# Antibody Fv design against the Pusillimonas mobilization protein

Target, the mobilization protein from Pusillimonas: MTNQTQTQPAATEKTRKRLTPAERMQKARDALRKAASDQRRFDTRGKVVLGGFTMGIARSNSSFAQQLLQALNTAKLREQDKEALADFRKELMLICSGHAKAQQNQNVG

Starting Fv, with heavy (H:) and light (L:) chains each numbered sequentially: VH: EVQLVESGGGLVQPGGSLRLSCAASGFTFSSYAMSWVRQAPGKGLEWVSVIFSGGNTYYADSVKGRFTISRHNSKNTLYLQMNSLRAEDTAVYYCARSGYFMSVWGQGTTVTVSS VL: DIVMTQSPSFLSASVGDRVTITCRASQGVDGNVVAWYQQKPGKAPKLLIYADDELESGVPSRFSGSGSGTEFTLTISSLQPEDFATYYCQQHDYSPYTTFGQGTKLEIK

All structures and outcomes here are computed predictions, and real binding may differ.

## Round 1: H:G54L and L:H92Q

H:G54L with L:H92Q makes a far poorer predicted binder than the start. Originally, H:Gly54 only grazes target Ser63, while L:His92 rests against target Met93. The variant cannot be placed reliably, so its contacts are unknown. Trading a ring for a flexible amide may leave Met93 less well covered, but neither replacement is tested alone.

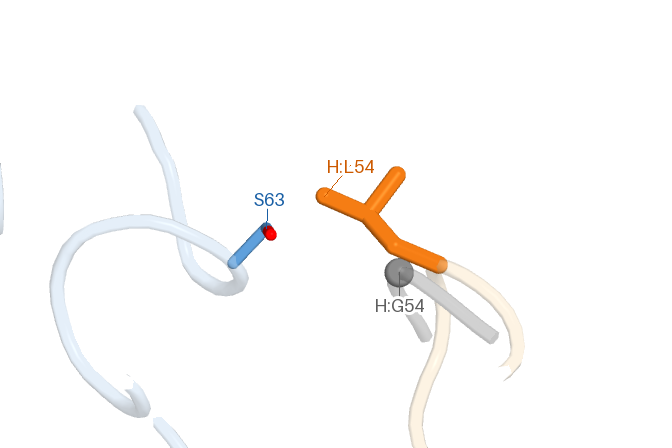
H:G54L near target Ser63, overlaid on the earlier pose, with the old residue gray, the new one orange and the target blue. Only one of the repeated predictions is pictured each time, with dashes for its possible hydrogen bonds; the text goes by what most predictions agree on, which may be fewer bonds.

## Round 2: H:Y100F and L:Y94W

With H:Y100F and L:Y94W, predicted binding is much weaker than at the start. H:Tyr100 lies against target Leu69, Met93 and Cys96. L:Tyr94 meets target Leu69, Arg89, Lys90 and Met93 and hydrogen-bonds to the Lys90 backbone. Both replacements remove a hydroxyl, but no dependable structure emerges to show whether that is the cause.

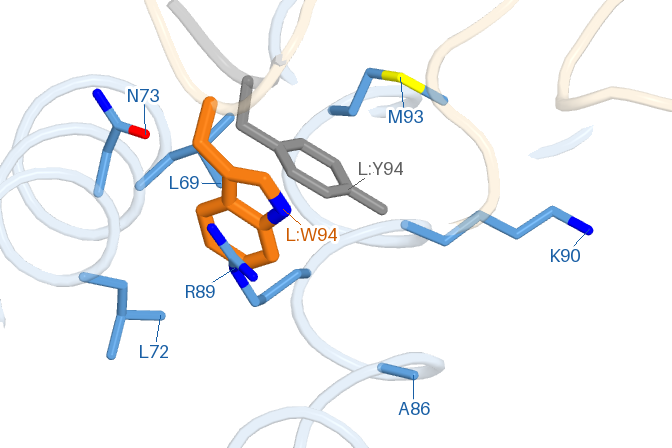
L:Y94W overlaid on the earlier pose, with target Leu69, Arg89, Lys90 and Met93.

## Round 3: H:A33P, L:V33A and L:Y94W

Combining H:A33P, L:V33A and L:Y94W gives a better predicted binder, which becomes the best design so far. H:Ala33 hardly reaches target Cys96, whereas the proline ring sits against both Cys96 and Gln66. Neither L:Val33 nor L:Ala33 has a steady contact. L:Trp94 keeps only target Arg89 from the tyrosine's partners.

H:Ser31 and H:Ser53 gain hydrogen bonds to target Gln66, while H:Gly99 loses its bond to Ser97. Better seating around Gln66 may explain the gain, though the credit belongs to the whole combination.

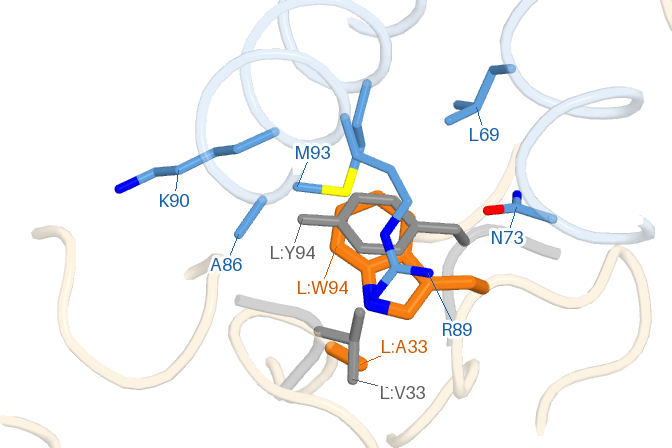
L:Y94W and L:V33A, with target Leu69, Arg89, Lys90 and Met93.

## Round 4: L:N32Q and L:E56D

L:N32Q and L:E56D leave predicted binding far weaker than in the round 3 design. L:Asn32 leans on target Lys90, while the longer glutamine merely skims Ala86, Asp87, Lys90 and Met93. L:Asp56 preserves the glutamate's hydrogen bond to target His99. A looser fit at L:32 is plausible, although new contacts elsewhere, including L:Ala51 with Lys90, make the size of the drop hard to explain.

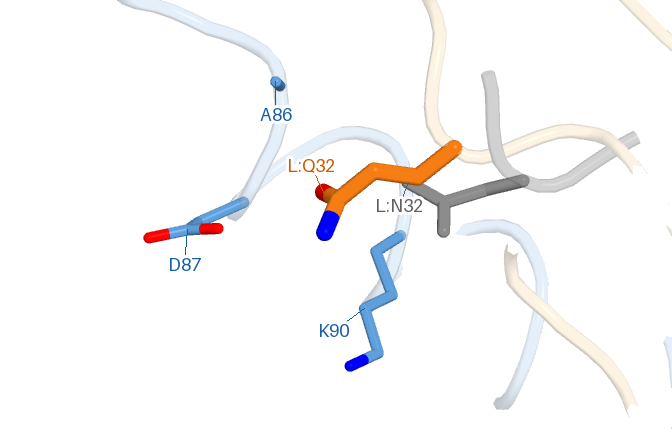
L:N32Q beside target Ala86, Asp87 and Lys90.

## Round 5: H:Y32R, H:S53G and H:S98T

The variant carrying H:Y32R, H:S53G and H:S98T is a poorer predicted binder than the best design so far. The H:Tyr32 ring covers target Cys96, Ser97 and Gly98, whereas arginine bonds to the Ile95 backbone. H:Gly53 keeps the backbone bond to target Gln66 but loses serine's side-chain bond and its Ser63 contact. H:Thr98 touches target Ser97 in place of bonding to the Cys96 backbone. Any of these losses could contribute.

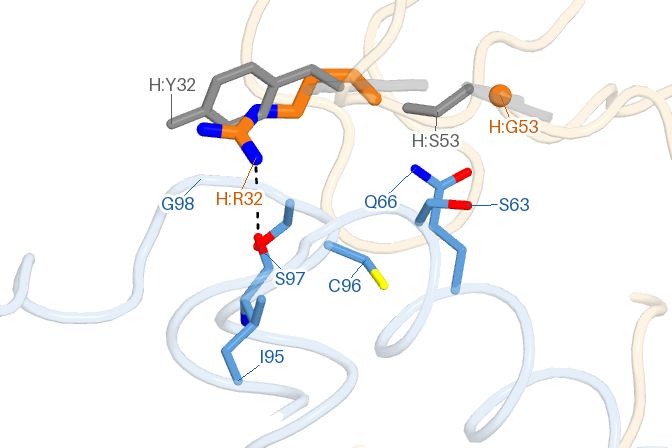
H:Y32R and H:S53G, with target Ser63, Gln66 and Ile95 through Gly98.

## Round 6: H:S31Q and H:S53D

After H:S31Q and H:S53D, predicted binding is much weaker, and both are dropped. H:Ser31 bonds through its backbone to target Ser62 and Gln66, and H:Ser53 touches Ser63 while bonding to Gln66. The variant has no trustworthy placement. This close polar network may have little room for extra length or a charge.

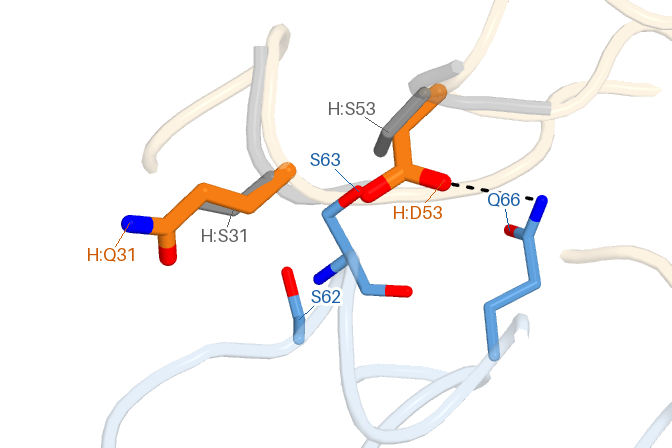
H:S53D and H:S31Q near target Ser62, Ser63 and Gln66.

## Round 7: L:N32L and L:Y50H

Pairing L:N32L with L:Y50H yields a poorer predicted binder than the round 3 design. The partners stay the same: target Lys90 for L:32, and Leu94 and His99 for L:50. Contacts are even added elsewhere, so the pattern does not explain the result. The smaller, more polar histidine ring may cover Leu94 less well.

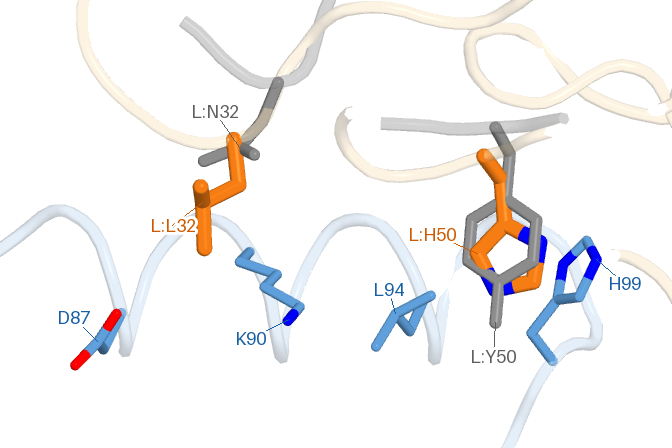
L:N32L and L:Y50H, with target Asp87, Lys90, Leu94 and His99.

## Round 8: H:R97I and L:Y50F

H:R97I and L:Y50F together weaken predicted binding. H:Arg97 only brushes target Ser97, and isoleucine makes no lasting contact. L:Phe50 stays against target Leu94 but loses the tyrosine's contact with His99. The hydroxyl may help the side chain reach His99, although removing the arginine could also alter the heavy-chain loop.

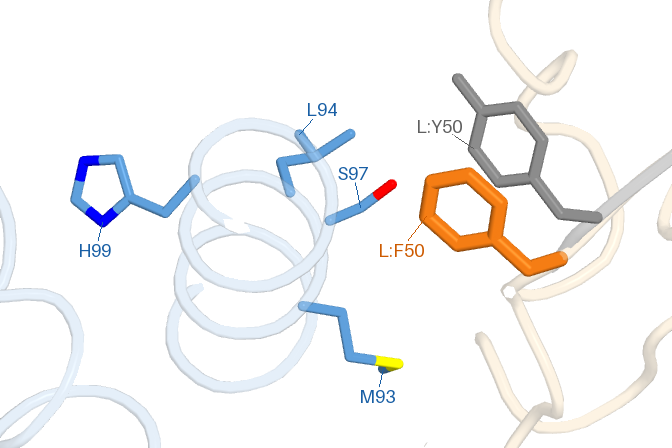
L:Y50F among target Met93, Leu94, Ser97 and His99.

## Round 9: H:F52Y and L:Y50D

With H:F52Y and L:Y50D, the Fv is a poorer predicted binder, so the round 3 design stands. The H:52 ring shifts from target Gln66 to Gln70. L:Asp50 hydrogen-bonds to target Ser97 but gives up the tyrosine's cover of Leu94 and His99. L:Glu56 also loses His99, and H:Pro33 loses Cys96. A new polar bond probably cannot make up for the missing aromatic surface.

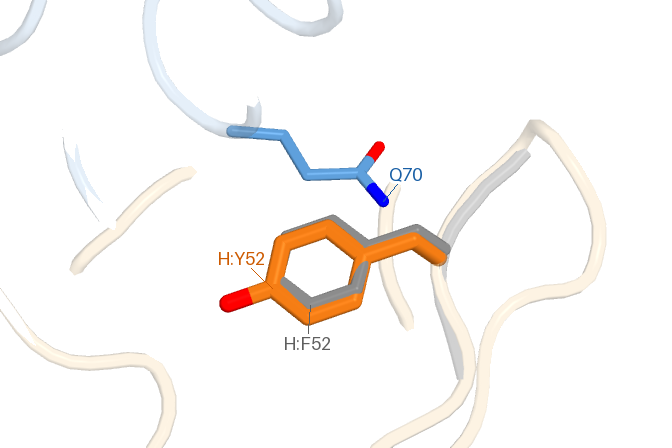
H:F52Y beside target Gln70, with the earlier binder overlaid on the new pose.

## Round 10: L:N32Q, L:Y50Q and L:E56S

Introducing L:N32Q, L:Y50Q and L:E56S makes predicted binding far weaker. In the best design so far, L:Asn32 meets target Lys90, L:Tyr50 covers Leu94 and His99, and L:Glu56 bonds to His99. The variant's position is too uncertain to assign contacts. Changing both the ring and the acid beside His99 may undermine this edge of the interface.

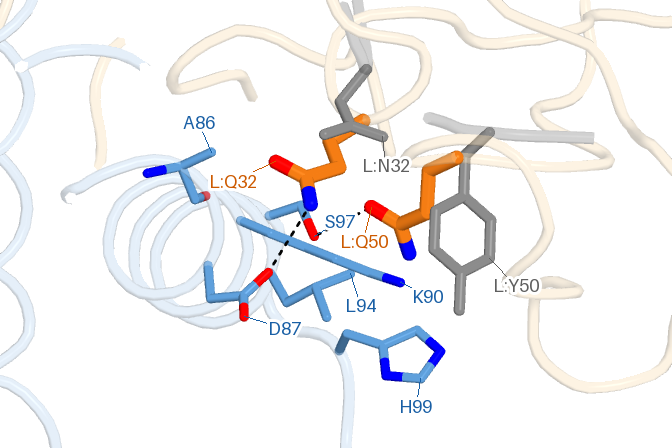
L:Y50Q and L:N32Q, with target residues including Lys90, Leu94 and His99.

## Round 11: H:Y100F and L:W94Y

H:Y100F plus the reversion L:W94Y produces a much poorer predicted binder. H:Phe100 keeps target Leu69 but exchanges Met93 for Cys96. L:Trp94 lies against target Arg89, while the restored tyrosine finds no steady partner. Tyrosine is well engaged there in the starting design, which suggests that its fit depends on the surrounding residues.

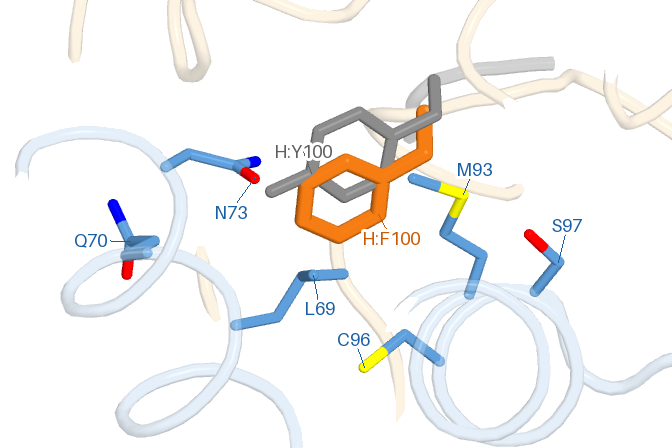
H:Y100F with target Leu69, Met93, Cys96 and their neighbors.

## Round 12: L:N32Q, L:Y50S and L:E56Y

For L:N32Q, L:Y50S and L:E56Y, predicted binding is weaker than for the round 3 design. L:Gln32 retains target Lys90. The other positions swap roles at target His99, with L:Ser50 now supplying the hydrogen bond and L:Tyr56 the ring. Position L:50 no longer covers target Leu94, and H:Pro33 loses Cys96. New heavy-chain bonds to Ser97 apparently do not compensate.

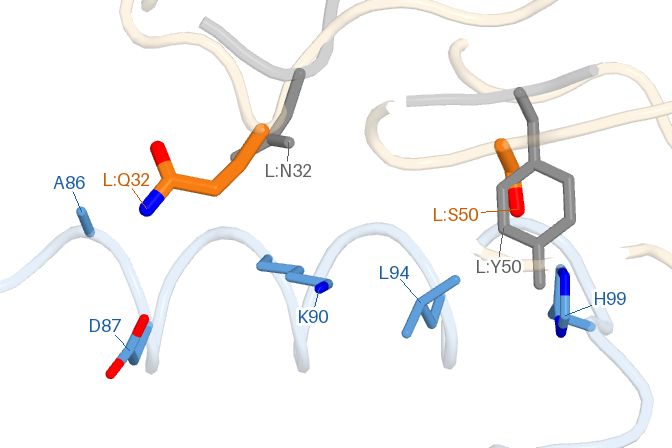
L:N32Q and L:Y50S near target Ala86, Asp87, Lys90, Leu94 and His99.

## Round 13: H:G54F and H:F101T

H:G54F and H:F101T leave predicted binding about the same and are not carried forward. Where H:Gly54 scarcely meets target Ser63, phenylalanine spreads across Gln66, Gln67 and Gln70. H:Thr101 keeps target Ser97 but loses the ring's contacts with Met93 and His99, and H:Tyr100 leaves Leu69. Surface gained at one site may offset surface lost at the other.

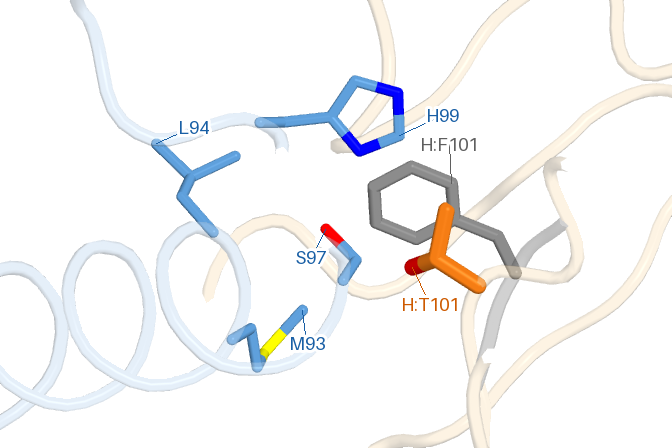
H:F101T beside target Met93, Leu94, Ser97 and His99.

## Round 14: H:G54L and H:Y100F

With H:G54L and H:Y100F, predicted binding is stronger, making this the best design so far. H:Leu54 turns glycine's glancing approach into contact with target Ser63 and Gln67. H:Phe100 keeps the tyrosine's Leu69 and Met93 and adds Cys96 and Ser97, a largely nonpolar patch that plausibly suits a ring without a hydroxyl. H:Asn56 moves its hydrogen bond from target Gln70 to Gln67.

Both replacements appear in much poorer predicted binders in rounds 1, 2 and 11, so their value seems to depend on what accompanies them.

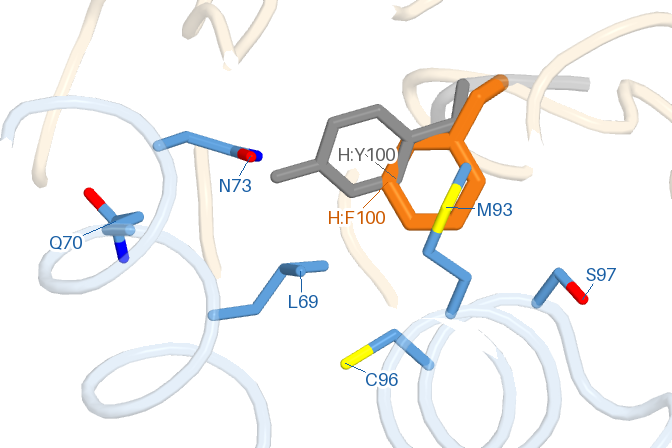
H:Y100F among target Leu69, Gln70, Asn73, Met93, Cys96 and Ser97.

## Round 15: H:F52Y and H:G99P

Adding H:F52Y and H:G99P gives a better predicted binder than the round 14 design, and both are kept. H:Tyr52 lies against target Gln66 and Gln70 just as phenylalanine does, and neither residue at H:99 has a steady target contact. The contacts therefore leave the gain unexplained. Proline may stiffen the loop leading into H:Phe100, and tyrosine may suit its polar neighbors.

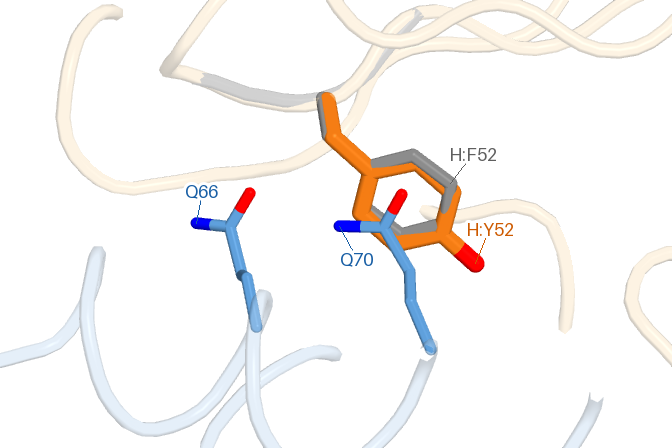
H:F52Y with target Gln66 and Gln70.

## Round 16: H:Y52F and L:W94Y

The reversions H:Y52F and L:W94Y make predicted binding much weaker than in the round 15 design. The H:52 ring retains target Gln66 and Gln70. L:Trp94 by now spans target Leu72, Leu77, Lys82, Leu85 and Arg89, and tyrosine holds none of them steadily. As in round 11, losing the broad indole is the likelier cause, though it is not isolated.

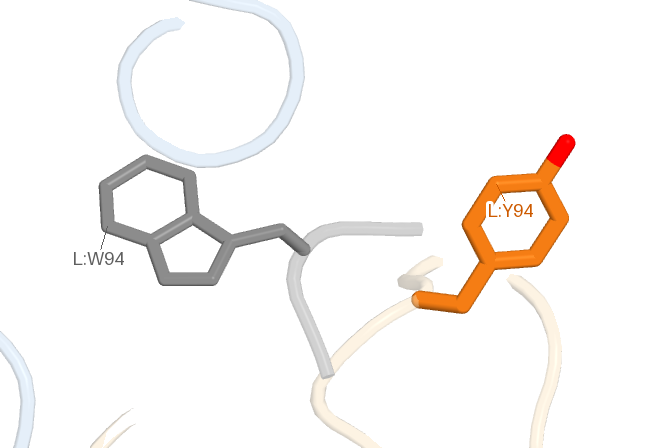
L:W94Y, with the earlier binder overlaid on the new pose and no target residue near enough to draw.

## Round 17: H:S53K, H:S98N and H:F100M

H:S53K, H:S98N and H:F100M result in a far poorer predicted binder. H:Lys53 engages target Ser63 but abandons serine's hydrogen bonds to Gln66. H:Ser98 rests on target Ser97, whereas asparagine only grazes Cys96 and Ser97. H:Met100 keeps just Met93 from the patch that phenylalanine covers. H:Ser31 and H:Tyr32 also lose contacts, suggesting a wider loosening of the heavy chain.

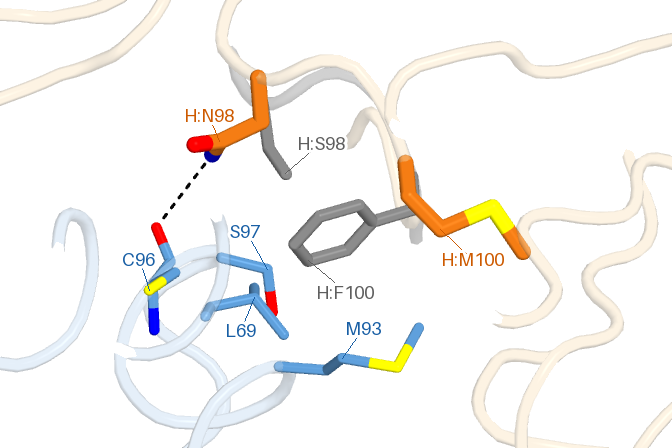
H:F100M and H:S98N, with target Leu69, Met93, Cys96 and Ser97.

## Round 18: L:A51G and L:E56D

Under L:A51G and L:E56D, predicted binding is weaker than in the best design so far. Position L:51 remains at the fringe of target Lys90, and L:56 still bonds to His99, so the direct contacts offer no explanation. Elsewhere, some hydrogen bonds form, but H:Phe101 loses target Ser97 and L:Ser95 loses its backbone bond to Asn73. The shorter acid or the more flexible glycine may shift the fit.

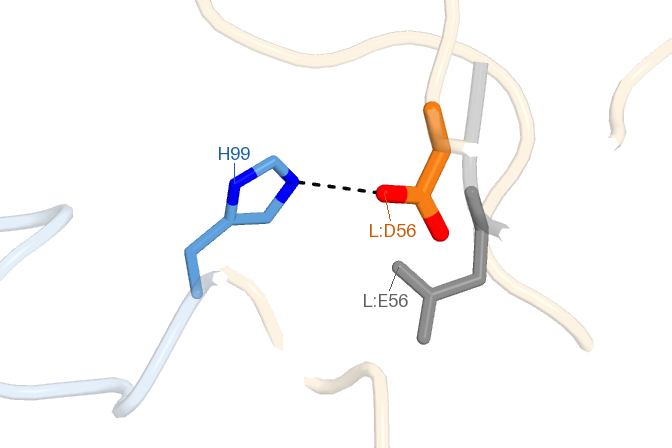
L:E56D beside target His99.

## The resulting design

The round 15 design is the best overall and a far better predicted binder than the start, with a confidently modelled interface. It carries H:A33P, H:F52Y, H:G54L, H:G99P, H:Y100F, L:V33A and L:Y94W.

Final sequence: VH: EVQLVESGGGLVQPGGSLRLSCAASGFTFSSYPMSWVRQAPGKGLEWVSVIYSLGNTYYADSVKGRFTISRHNSKNTLYLQMNSLRAEDTAVYYCARSPFFMSVWGQGTTVTVSS VL: DIVMTQSPSFLSASVGDRVTITCRASQGVDGNAVAWYQQKPGKAPKLLIYADDELESGVPSRFSGSGSGTEFTLTISSLQPEDFATYYCQQHDWSPYTTFGQGTKLEIK

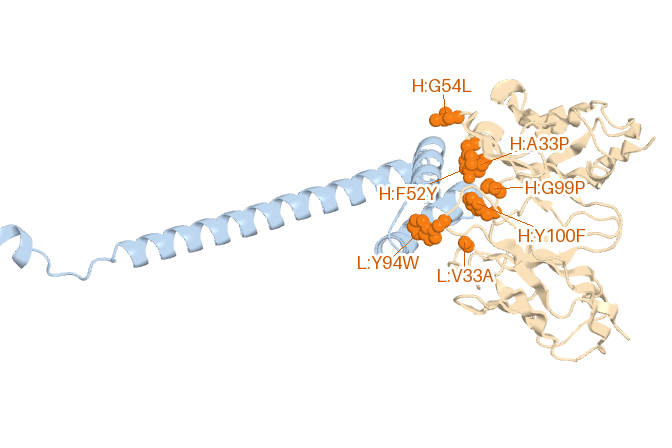
The final complex, with the target pale blue, the binder pale orange and side chains that differ from the start as orange spheres.

## What this target wants from a binder

The predictions favor aromatic cover of the target's hydrophobic residues. H:Phe100 sits on Leu69, Met93 and Cys96, H:Phe101 on Met93 and Leu94, and L:Tyr50 on Leu94 and His99. L:Trp94 reaches Leu72, Leu77 and Leu85, while H:Tyr32 covers Cys96 through Gly98.

Around target Gln66, they favor compact residues: H:Ser31 and H:Ser53 for hydrogen bonds, and H:Pro33 for close contact. Larger side chains fit alongside, with H:Leu54 at Ser63 and Gln67, and H:Tyr52 and H:Tyr58 at Gln70. The acids L:Asp30 and L:Glu54, never varied, pair with target Arg89 and Lys90, while L:Asn32 touches Lys90 and L:Glu56 bonds to His99. H:Pro99 may help through loop shape.

The predictions argue against replacing L:Tyr50, L:Asn32 or L:Glu56, returning L:Trp94 to tyrosine, putting a charge or glycine at H:53, or removing the rings at H:32 and H:100. Every round changes several residues, so these preferences are inferred from combinations, and a replacement discarded in one setting can deserve another try with different partners.